# An antibody Fv against a bacterial DUF3124 protein

The binder covers a surface of strands and loops on a bacterial DUF3124 domain-containing protein. It includes a lysine-rich stretch, a histidine and phenylalanine patch, and a loop of serines and glycines.

Target: MFVFTIFLCITSDYAFSEVSLRKEQTVYVPAYPHVFMGPRGTVFDLTITLIVRNTDLKKPITVTSVEYYDTGGKLAKKFLASPLKLNPMASTHILITEKDSSGGIGANFIVRWKAETEVNAPIIESVMIGGRSGQGISFIGVGQEIKE

Starting Fv: VH: DVQLQESGPSLVKPSQTLSLTCSVTGDSVDKNPWSWIRKFPGNRLEYMGYVFDEENIYYNPSLKSRISITRDTSKNQYYLDLNSVTTEDTATYYCANKYPYYWGQGTLVTVSA VL: DIVLTQSPATLSVTPGNSVSLSCRASQSVDFSLHWYQQKSHESPRLLIKYAQLRLSGIPSRFRGRGRGTRFRLSINSVETEDFGMYFCQQRYQETYTFGGGTKLEIK

The predicted pose of the binder on its target:
């Protein structure tokens, strides 16, 4: 009596997959209109620049929505009047200034984009910059793909 | 360069509905939450509520049975309806964004027989 | 409901002197306390957001401080243009209330 033995090939995936091909994404981007600073935890105001960069050398993408949410998860603002085409290597940005009081340390963007074929996924990040009395801070909120 | 302008009647009779319009320029009504705030003769401010869309509306609990805030994106306007007014609703009414940062000039509404 | 109590109701001052306006919350609002100025025949103007952050164009003589339940707005060397009403506002956890105001007037 013979038993069938199934050979399983196991392959290992290593951390070389930071560049991905996609036709679309929904991307969560942290946003920090302010942070706490110093031993008393005082409020430190920041300017936020959201940047969407088409990293594909040949193919365009379309940014279909950019939404801004507050710390409580409430929709605070929509930025695009209509979908925005980004040609290969093009970029766009959105600025959050002091006039927008809707955020908080847990604020975020939801960015949606699509393409007609698979493309290199865009780089989608926020840049926070603030300065006061000869002291400045800057840092990046890295975009993270999410499923809807 | 966002600008807000209130319009509507300056005199309303008790038990009627107070209806005001806010015209928005320099921004789109469908892209931000927009509010109504009133100032009573004694200089007390009251946040009445805001609208963003059908799923994102806030009404002050003290007004919840009488207030409606709606919008018309094709006209770039939003509206206040306050039902069953009394003389205690006499106030200067401001349209504003949610927080607010932008304010209209205000319109005095008197409720009087 | 979060109640904001401003004191004093009226503050009389000679220009050049300094003042401090008080706003007390019935429960903690963390840093979500904001200050508005309203001069006669004008709409309110946001001076300070999040208790401490002065907006662009607001003179440096205006300073906010506080956290939780106790907040102050200081005006160093009051100028004649500073007279009017001052309101605190909280926006904590999707609630929106104003204090009763402090009238700053010439002595």
């Amino acid at each position: 009596m013979f038993v069938f033995t199934i050979f399983l090939c196991i392959t290992s995936d290593y951390a070389f997959s930071e560049v991905s091909l996609r036709k679309e994404q929904t991307v969560y981007v942290p946003a920090y209109p302010h942070v706490f600073m110093g031993p008393r935890g005082t409020v430190f105001d920041l300017t936020i620049t959201l940047i969407v960069r088409n990293t594909d050398l040949k193919k365009p993408i379309t940014v279909t929505s950019v939404e801004y949410y507050d710390t409580g998860g409430k929709l605070a603002k929509k930025f695009l009047a209509s979908p925005l085409k980004l040609n290969p290597m093009a970029s766009t940005h959105i600025l959050i200034t002091e006039k927008d009081s809707s955020g908080g340390i847990g604020a975020n963007f939801i960015v949606r984009w699509k393409a007609e074929t698979e493309v290199n996924a865009p780089i989608i990040e926020s840049v926070m910059i603030g300065g006061r009395s000869g002291q400045g801070i800057s840092f990046i909120g890295v975009g993270q793909e999410i499923k809807e | 360069d966002v600008q807000l302008q209130e319009s509507g009647p300056s005199l309303v009779k008790p038990s009627q509905t107070l209806s005001l319009t806010c015209s928005v320029t320099g921004d789109s009504v469908d892209k931000n939450p927009w509010s109504w705030i009133r100032k009573f003769p004694g200089n007390r401010l009251e946040y009445m509520g805001y609208v963003f869309d059908e799923e994102n509306i806030y009404y002050n609990p003290s007004l919840k049975s009488r207030i409606s805030i709606t919008r018309d994106t094709s006209k770039n306007q939003y509206y206040l309806d306050l039902n069953s007014v009394t003389t205690e609703d006499t106030a200067t009414y401001y349209c504003a964004n949610k927080y607010p940062y932008y304010w209209g000039q205000g319109t005095l509404v008197t409720v009087s027989a | 409901d979060i109640v904001l109590t401003q004191s004093p109701a009226t503050l009389s001052v000679t220009p050049g002197n300094s003042v401090s306006l008080s706003c007390r919350a019935s429960q903690s609002v963390d840093f979500s306390l904001h200050w508005y100025q309203q001069k006669s025949h004008e709409s309110p103007r946001l001076l300070i957001k999040y208790a401490q952050l002065r907006l662009s164009g607001i003179p440096s003589r205006f300073r906010g401080r506080g956290r939780g339940t106790r907040f102050r707005l200081s005006i160093n060397s009051v100028e004649t243009e500073d007279f009017g009403m001052y309101f605190c506002q909280q926006r904590y956890q999707e609630t929106y209330t104003f204090g009763g105001g402090t009238k700053l007037e010439i002595k």

All structures and outcomes here are computed, not measured. Numbering runs sequentially along each chain. Binder residues carry VH or VL, and unprefixed residues belong to the target. Each mutant is compared with the parent, the best design so far.

## VH and the strand from A76 to K78

Problem: Consider F to Y at VH position 52 with Y to E at VH position 101. Does this raise, lower, or preserve predicted binding?

Solution: It lowers it sharply. In the parent, VH F52 lies against L75, A76, K77 and K78, and VH Y101 against K99. The mutant cannot be placed reliably, so neither change can be singled out.

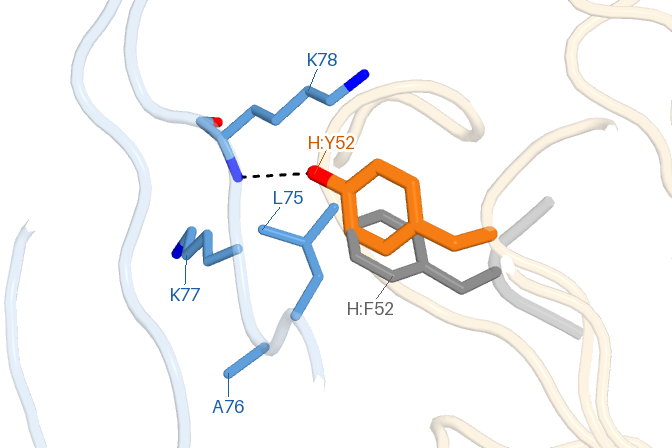
VH F to Y at position 52 beside L75 to K78, with the old side chain gray, the new one orange and target residues blue. The close-ups each come from a single predicted structure, whose polar contacts are dashed; the text counts only contacts that most of the models share.

Problem: Classify F to N at VH position 52 with Y to N at VH position 102 as affinity-enhancing, affinity-reducing, or neutral in the model.

Solution: Strongly affinity-reducing in the model, again without a dependable pose. VH Y102 only grazes K99, so losing the broad VH F52 ring is the likelier cause, though unproven.

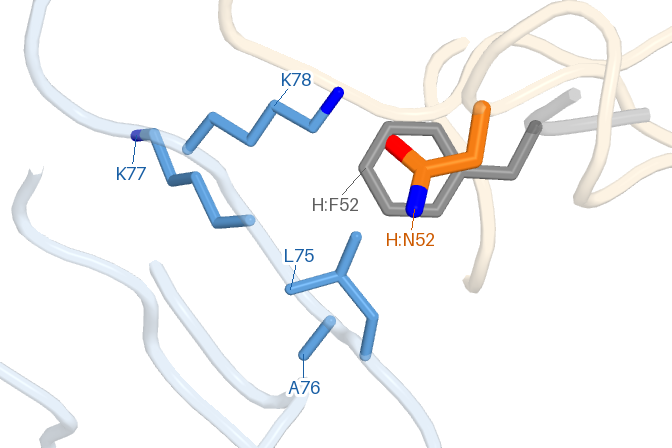
VH F to N at position 52, with L75 to K78.

Problem: What is the expected binding outcome of P to V at VH position 33?

Solution: Probably diminished binding. Valine presses on A76, which proline only brushes, but VH F52 loses A76 and K77. Proline may shape CDR-H1 to leave room for that ring.

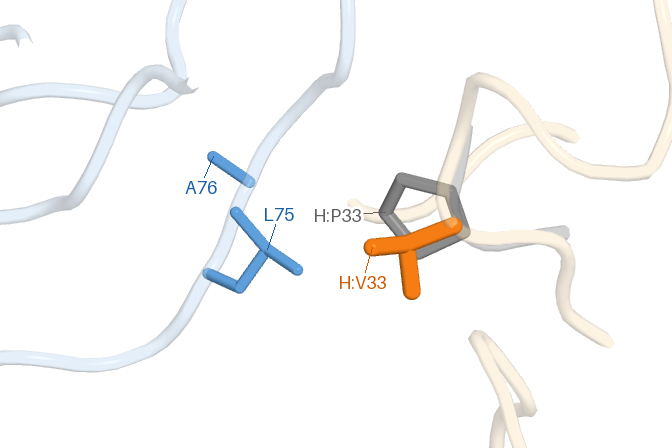
VH P to V at position 33, with L75 and A76.

## CDR-L1, CDR-L2 and CDR-H1

Problem: Consider F to Y at VL position 31. Does it raise, lower, or preserve predicted binding?

Solution: It raises it, and this mutant becomes the parent. Phenylalanine rests on F36 and V43. Tyrosine keeps F36, reaches H34, and hydrogen-bonds to H34 and the I105 backbone. VL L53 and VL R67 also gain contacts, while VL K49 loses its salt bridge to D45. The hydroxyl seems to suit this partly polar patch.

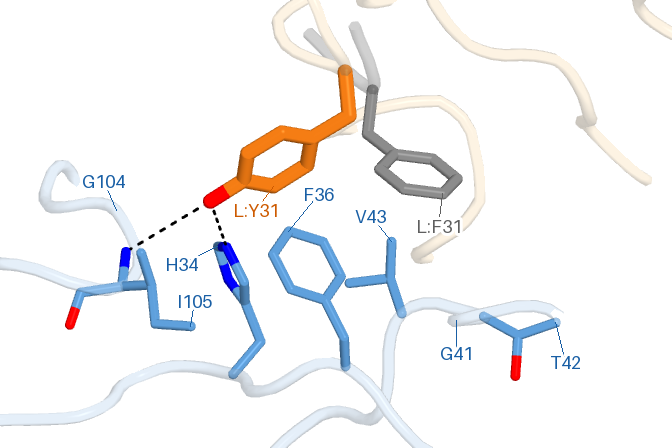
VL F to Y at position 31, with H34, F36, V43 and I105.

Problem: Classify the predicted effect of K to I at VH position 31 with Y to K at VL position 50.

Solution: Strongly affinity-reducing, by prediction. Isoleucine keeps K78 and adds A81 but drops a hydrogen bond to the L80 backbone. The new lysine holds H34 and G103 but loses tyrosine's bond to the S102 backbone, and VL Y31 lets go of H34 and I105. Disruption around H34 is a plausible cause, but neither change is tested alone.

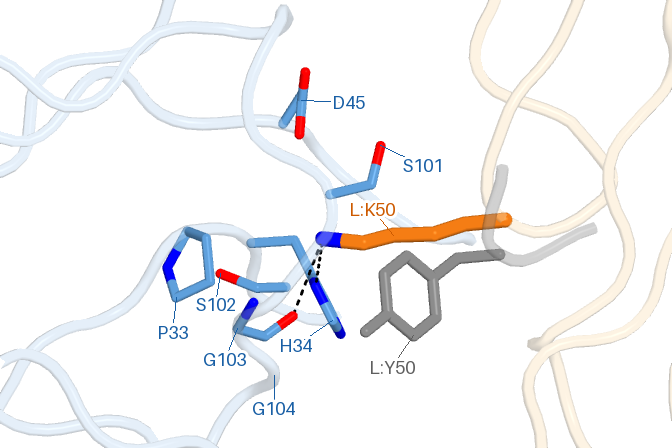
VL Y to K at position 50, with H34, D45 and S101 to G104.

Problem: What is the expected binding outcome of K to L at VH position 31?

Solution: Probably improved binding, and the change is kept. Leucine retains the packing and backbone hydrogen bond with K78 and gives up the bond to L80, while VL K49 gains contact with E98. Removing a positive charge near the target's lysines may help.

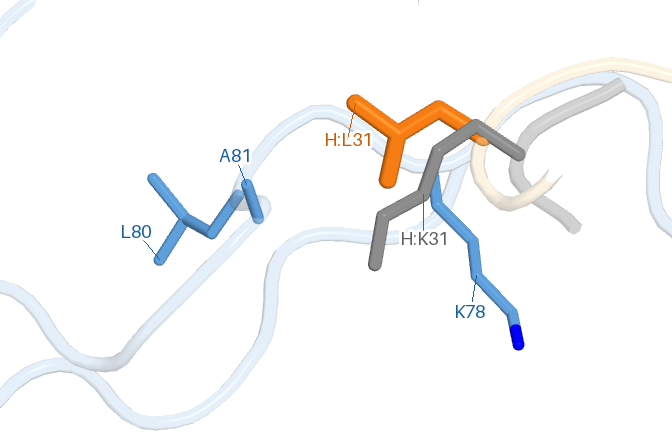
VH K to L at position 31, with K78, L80 and A81.

## The CDR3 and CDR2 loops

Problem: Consider Y to T at VH position 99 with R to G at VL position 91. Does this raise, lower, or preserve predicted binding?

Solution: It roughly preserves it, and the parent stays. Threonine gives up tyrosine's hydrogen bond to the A76 backbone and its packing on S102, and glycine loses arginine's bonds to S101. VL Y50 shifts from G103 to G104. The contacts do not explain why these losses cost so little.

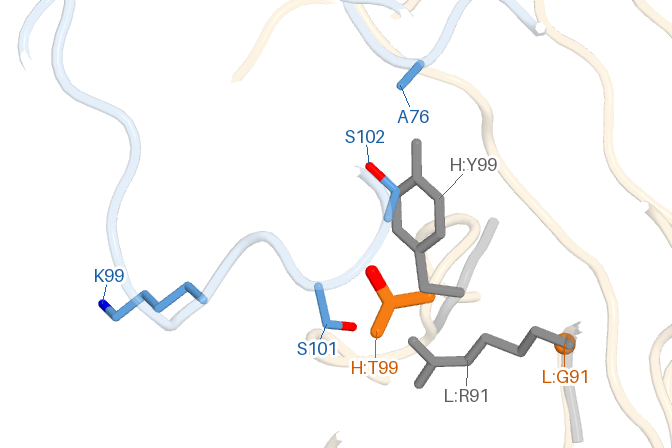
VH Y to T at position 99 and VL R to G at position 91, with A76, K99, S101 and S102.

Problem: Classify the predicted effect of F to I at VH position 52 with R to S at VL position 91.

Solution: Affinity-reducing, by prediction. Isoleucine reaches only L75, leaving A76 to K78, and serine loses the bonds to S101. Since the previous mutant tolerates losing VL R91, the missing ring is the stronger suspect.

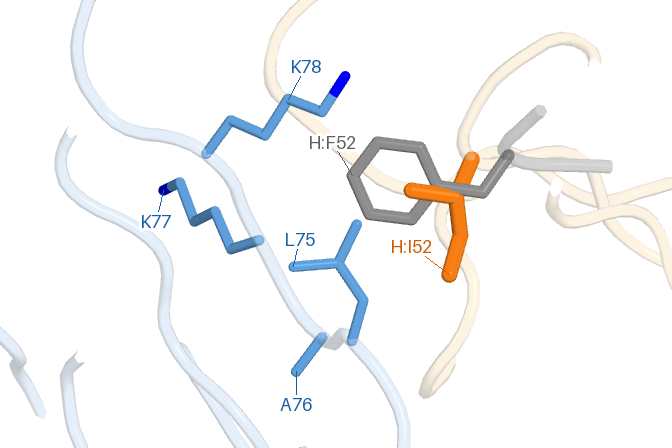
VH F to I at position 52, with L75 to K78.

Problem: What is the expected binding outcome of S to N at VL position 56?

Solution: Probably unchanged binding, so serine stays. Asparagine keeps the main-chain hydrogen bond to E98 but loses serine's side-chain bond, which appears dispensable.

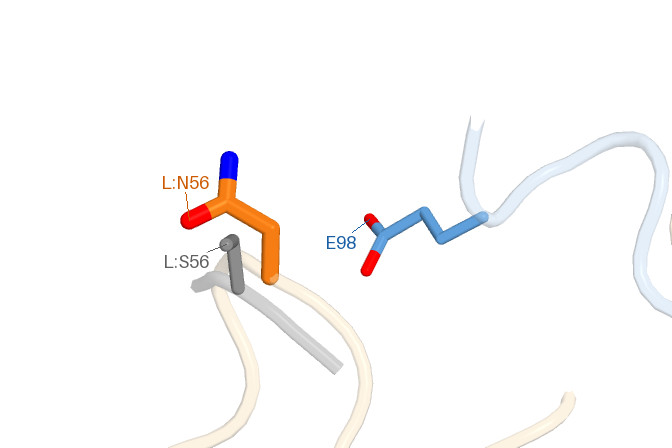
VL S to N at position 56, with E98.

## Around K74, H34 and E98

Problem: Consider Y to E at VH position 58 with Q to N at VL position 93. Does this raise, lower, or preserve predicted binding?

Solution: It raises it, and both changes enter the parent. Tyrosine has no stable contact, whereas glutamate forms a salt bridge with K74. Neither residue at VL position 93 holds the target, and VL Y50 moves from G103 to G104. The charge pair is the natural explanation, though it is not isolated.

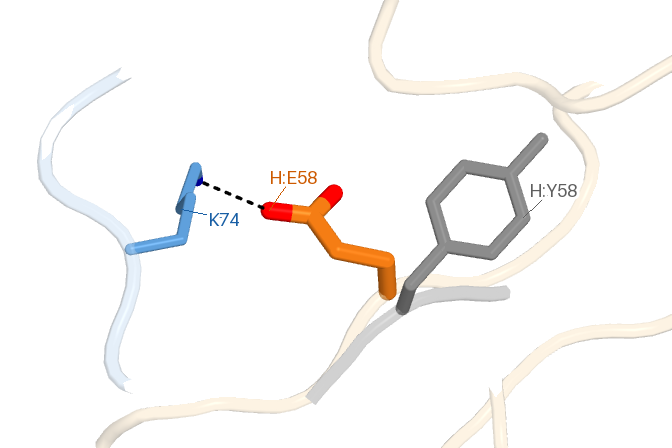
VH Y to E at position 58, with K74.

Problem: Classify the predicted effect of Y to P at VL position 31.

Solution: Affinity-reducing, by prediction. Proline merely skims H34, F36 and V43, and tyrosine's hydrogen bonds disappear. VL Y50 also loses G104 and VL L53 loses H34, suggesting that the ring supports its neighbours.

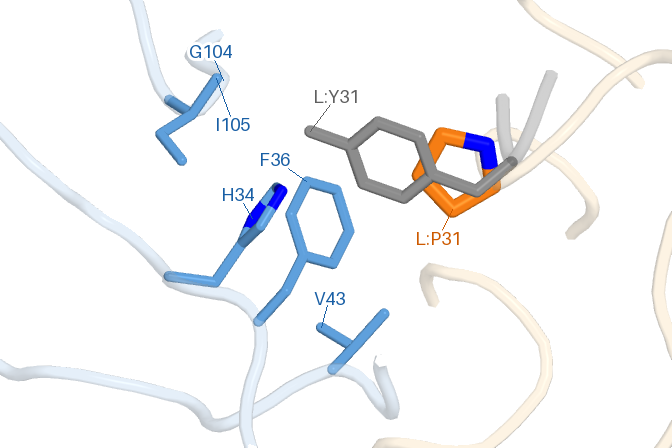
VL Y to P at position 31, with H34, F36, V43, G104 and I105.

Problem: What is the expected binding outcome of F to Y at VH position 52 with S to N at VL position 56?

Solution: Probably much diminished binding. Tyrosine keeps L75 and K78 and bonds to the K78 backbone, but loses A76 and K77. Asparagine again keeps only the main-chain bond to E98. That change alone is neutral in an earlier parent, which points to tyrosine, whose hydroxyl may pull the ring out of place.

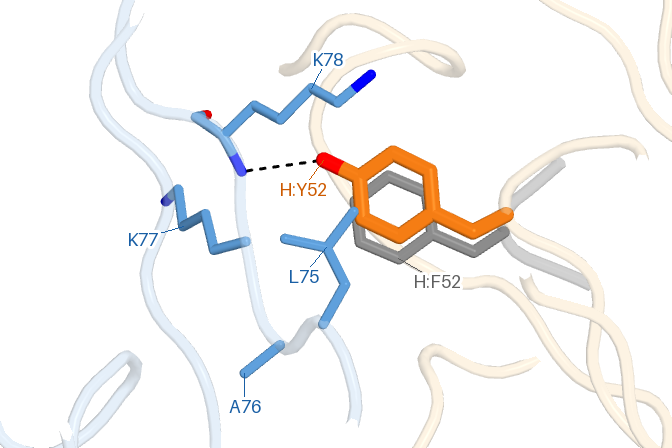
VH F to Y at position 52, with L75 to K78.

Problem: Consider S to H at VL position 56. Does it raise, lower, or preserve predicted binding?

Solution: It roughly preserves it, and the parent stays. Like asparagine, histidine holds E98 through the main chain alone, so the side chain seems to matter little.

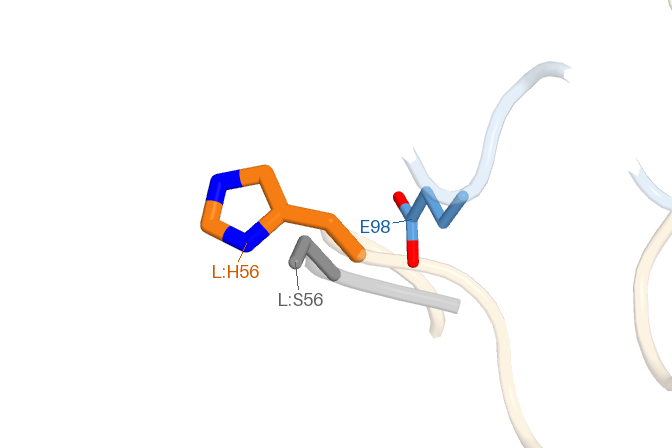
VL S to H at position 56, with E98.

## CDR-H1 beside K77 and K78

Problem: Classify the predicted effect of L to E at VH position 31 with T to P at VL position 95.

Solution: Affinity-reducing, by prediction. Glutamate keeps K78 and trades leucine's packing on A81 for a hydrogen bond to its backbone, forming no salt bridge. VL position 95 makes no lasting contact either way, although VL E94 now pairs with K74. An unpaired charge or a stiffened CDR-L3 could be responsible.

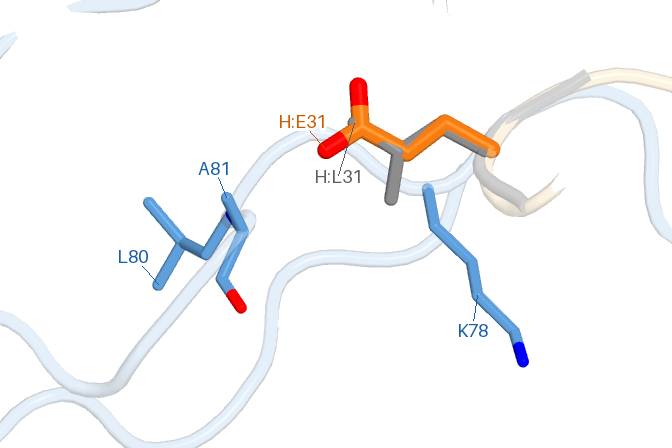
VH L to E at position 31, with K78, L80 and A81.

Problem: What is the expected binding outcome of N to S at VH position 32?

Solution: Probably unchanged binding, so asparagine stays. Both side chains hydrogen-bond to K77, and either small polar group appears sufficient.

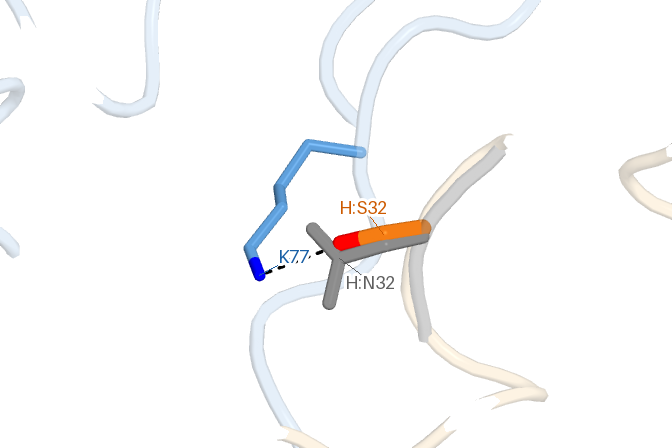
VH N to S at position 32, with K77.

Problem: Consider D to Y at VH position 30. Does it raise, lower, or preserve predicted binding?

Solution: It roughly preserves it, and the parent stays. Tyrosine leans on K78, which aspartate hardly reaches. However, VH D27 loses its salt bridge to K77, VH L31 loses A81, and VL Y31 loses I105, perhaps cancelling the gain.

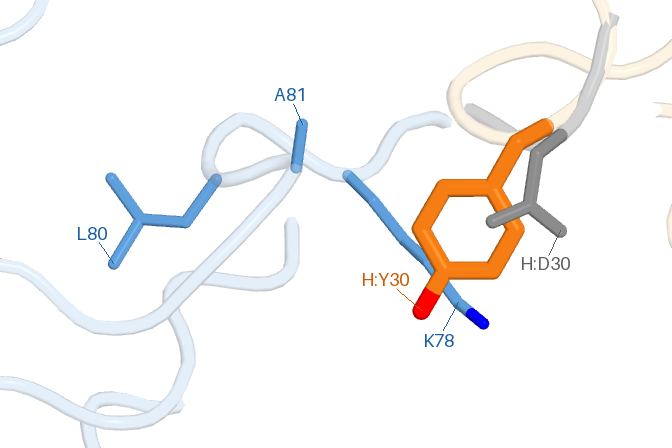
VH D to Y at position 30, with K78, L80 and A81.

## The whole interface

The best design carries K to L at VH position 31, Y to E at VH position 58, F to Y at VL position 31, and Q to N at VL position 93. Its modelled interface is confident, and its predicted binding is far better than the starting design's.

Final Fv: VH: DVQLQESGPSLVKPSQTLSLTCSVTGDSVDLNPWSWIRKFPGNRLEYMGYVFDEENIEYNPSLKSRISITRDTSKNQYYLDLNSVTTEDTATYYCANKYPYYWGQGTLVTVSA VL: DIVLTQSPATLSVTPGNSVSLSCRASQSVDYSLHWYQQKSHESPRLLIKYAQLRLSGIPSRFRGRGRGTRFRLSINSVETEDFGMYFCQQRYNETYTFGGGTKLEIK

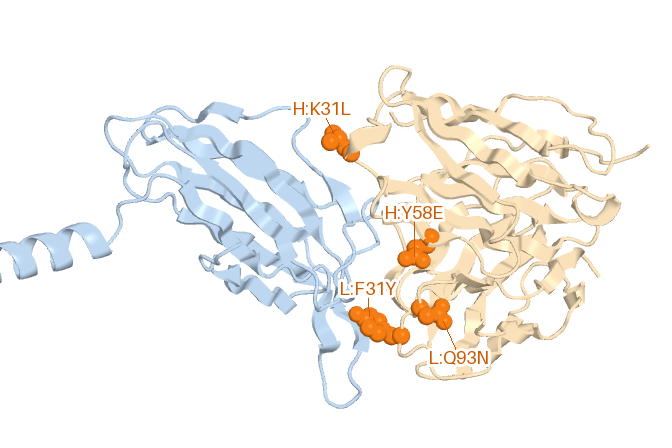
The final complex, with the target pale blue, the binder pale orange, and side chains that differ from the start as orange spheres.

## What the target wants

The predictions favor two aromatic anchors: phenylalanine at VH position 52, spanning L75 to K78, and tyrosine at VL position 31, packing on H34 and F36 and bonding to H34 and I105. VH P33 and VL Y50 appear worth keeping beside them.

Along the lysine-rich stretch, they favor leucine over lysine at VH position 31, a small polar residue at VH position 32, and probably glutamate at VH position 58 to pair with K74. VL position 56 tolerates serine, asparagine or histidine, and VH Y99 and VL R91 can be replaced together at little predicted cost.

Avoid proline at VL position 31 and valine at VH position 33. Be wary of tyrosine, asparagine or isoleucine at VH position 52, lysine at VL position 50, and isoleucine or glutamate at VH position 31, all of which fare worse in the predictions, though only in paired changes.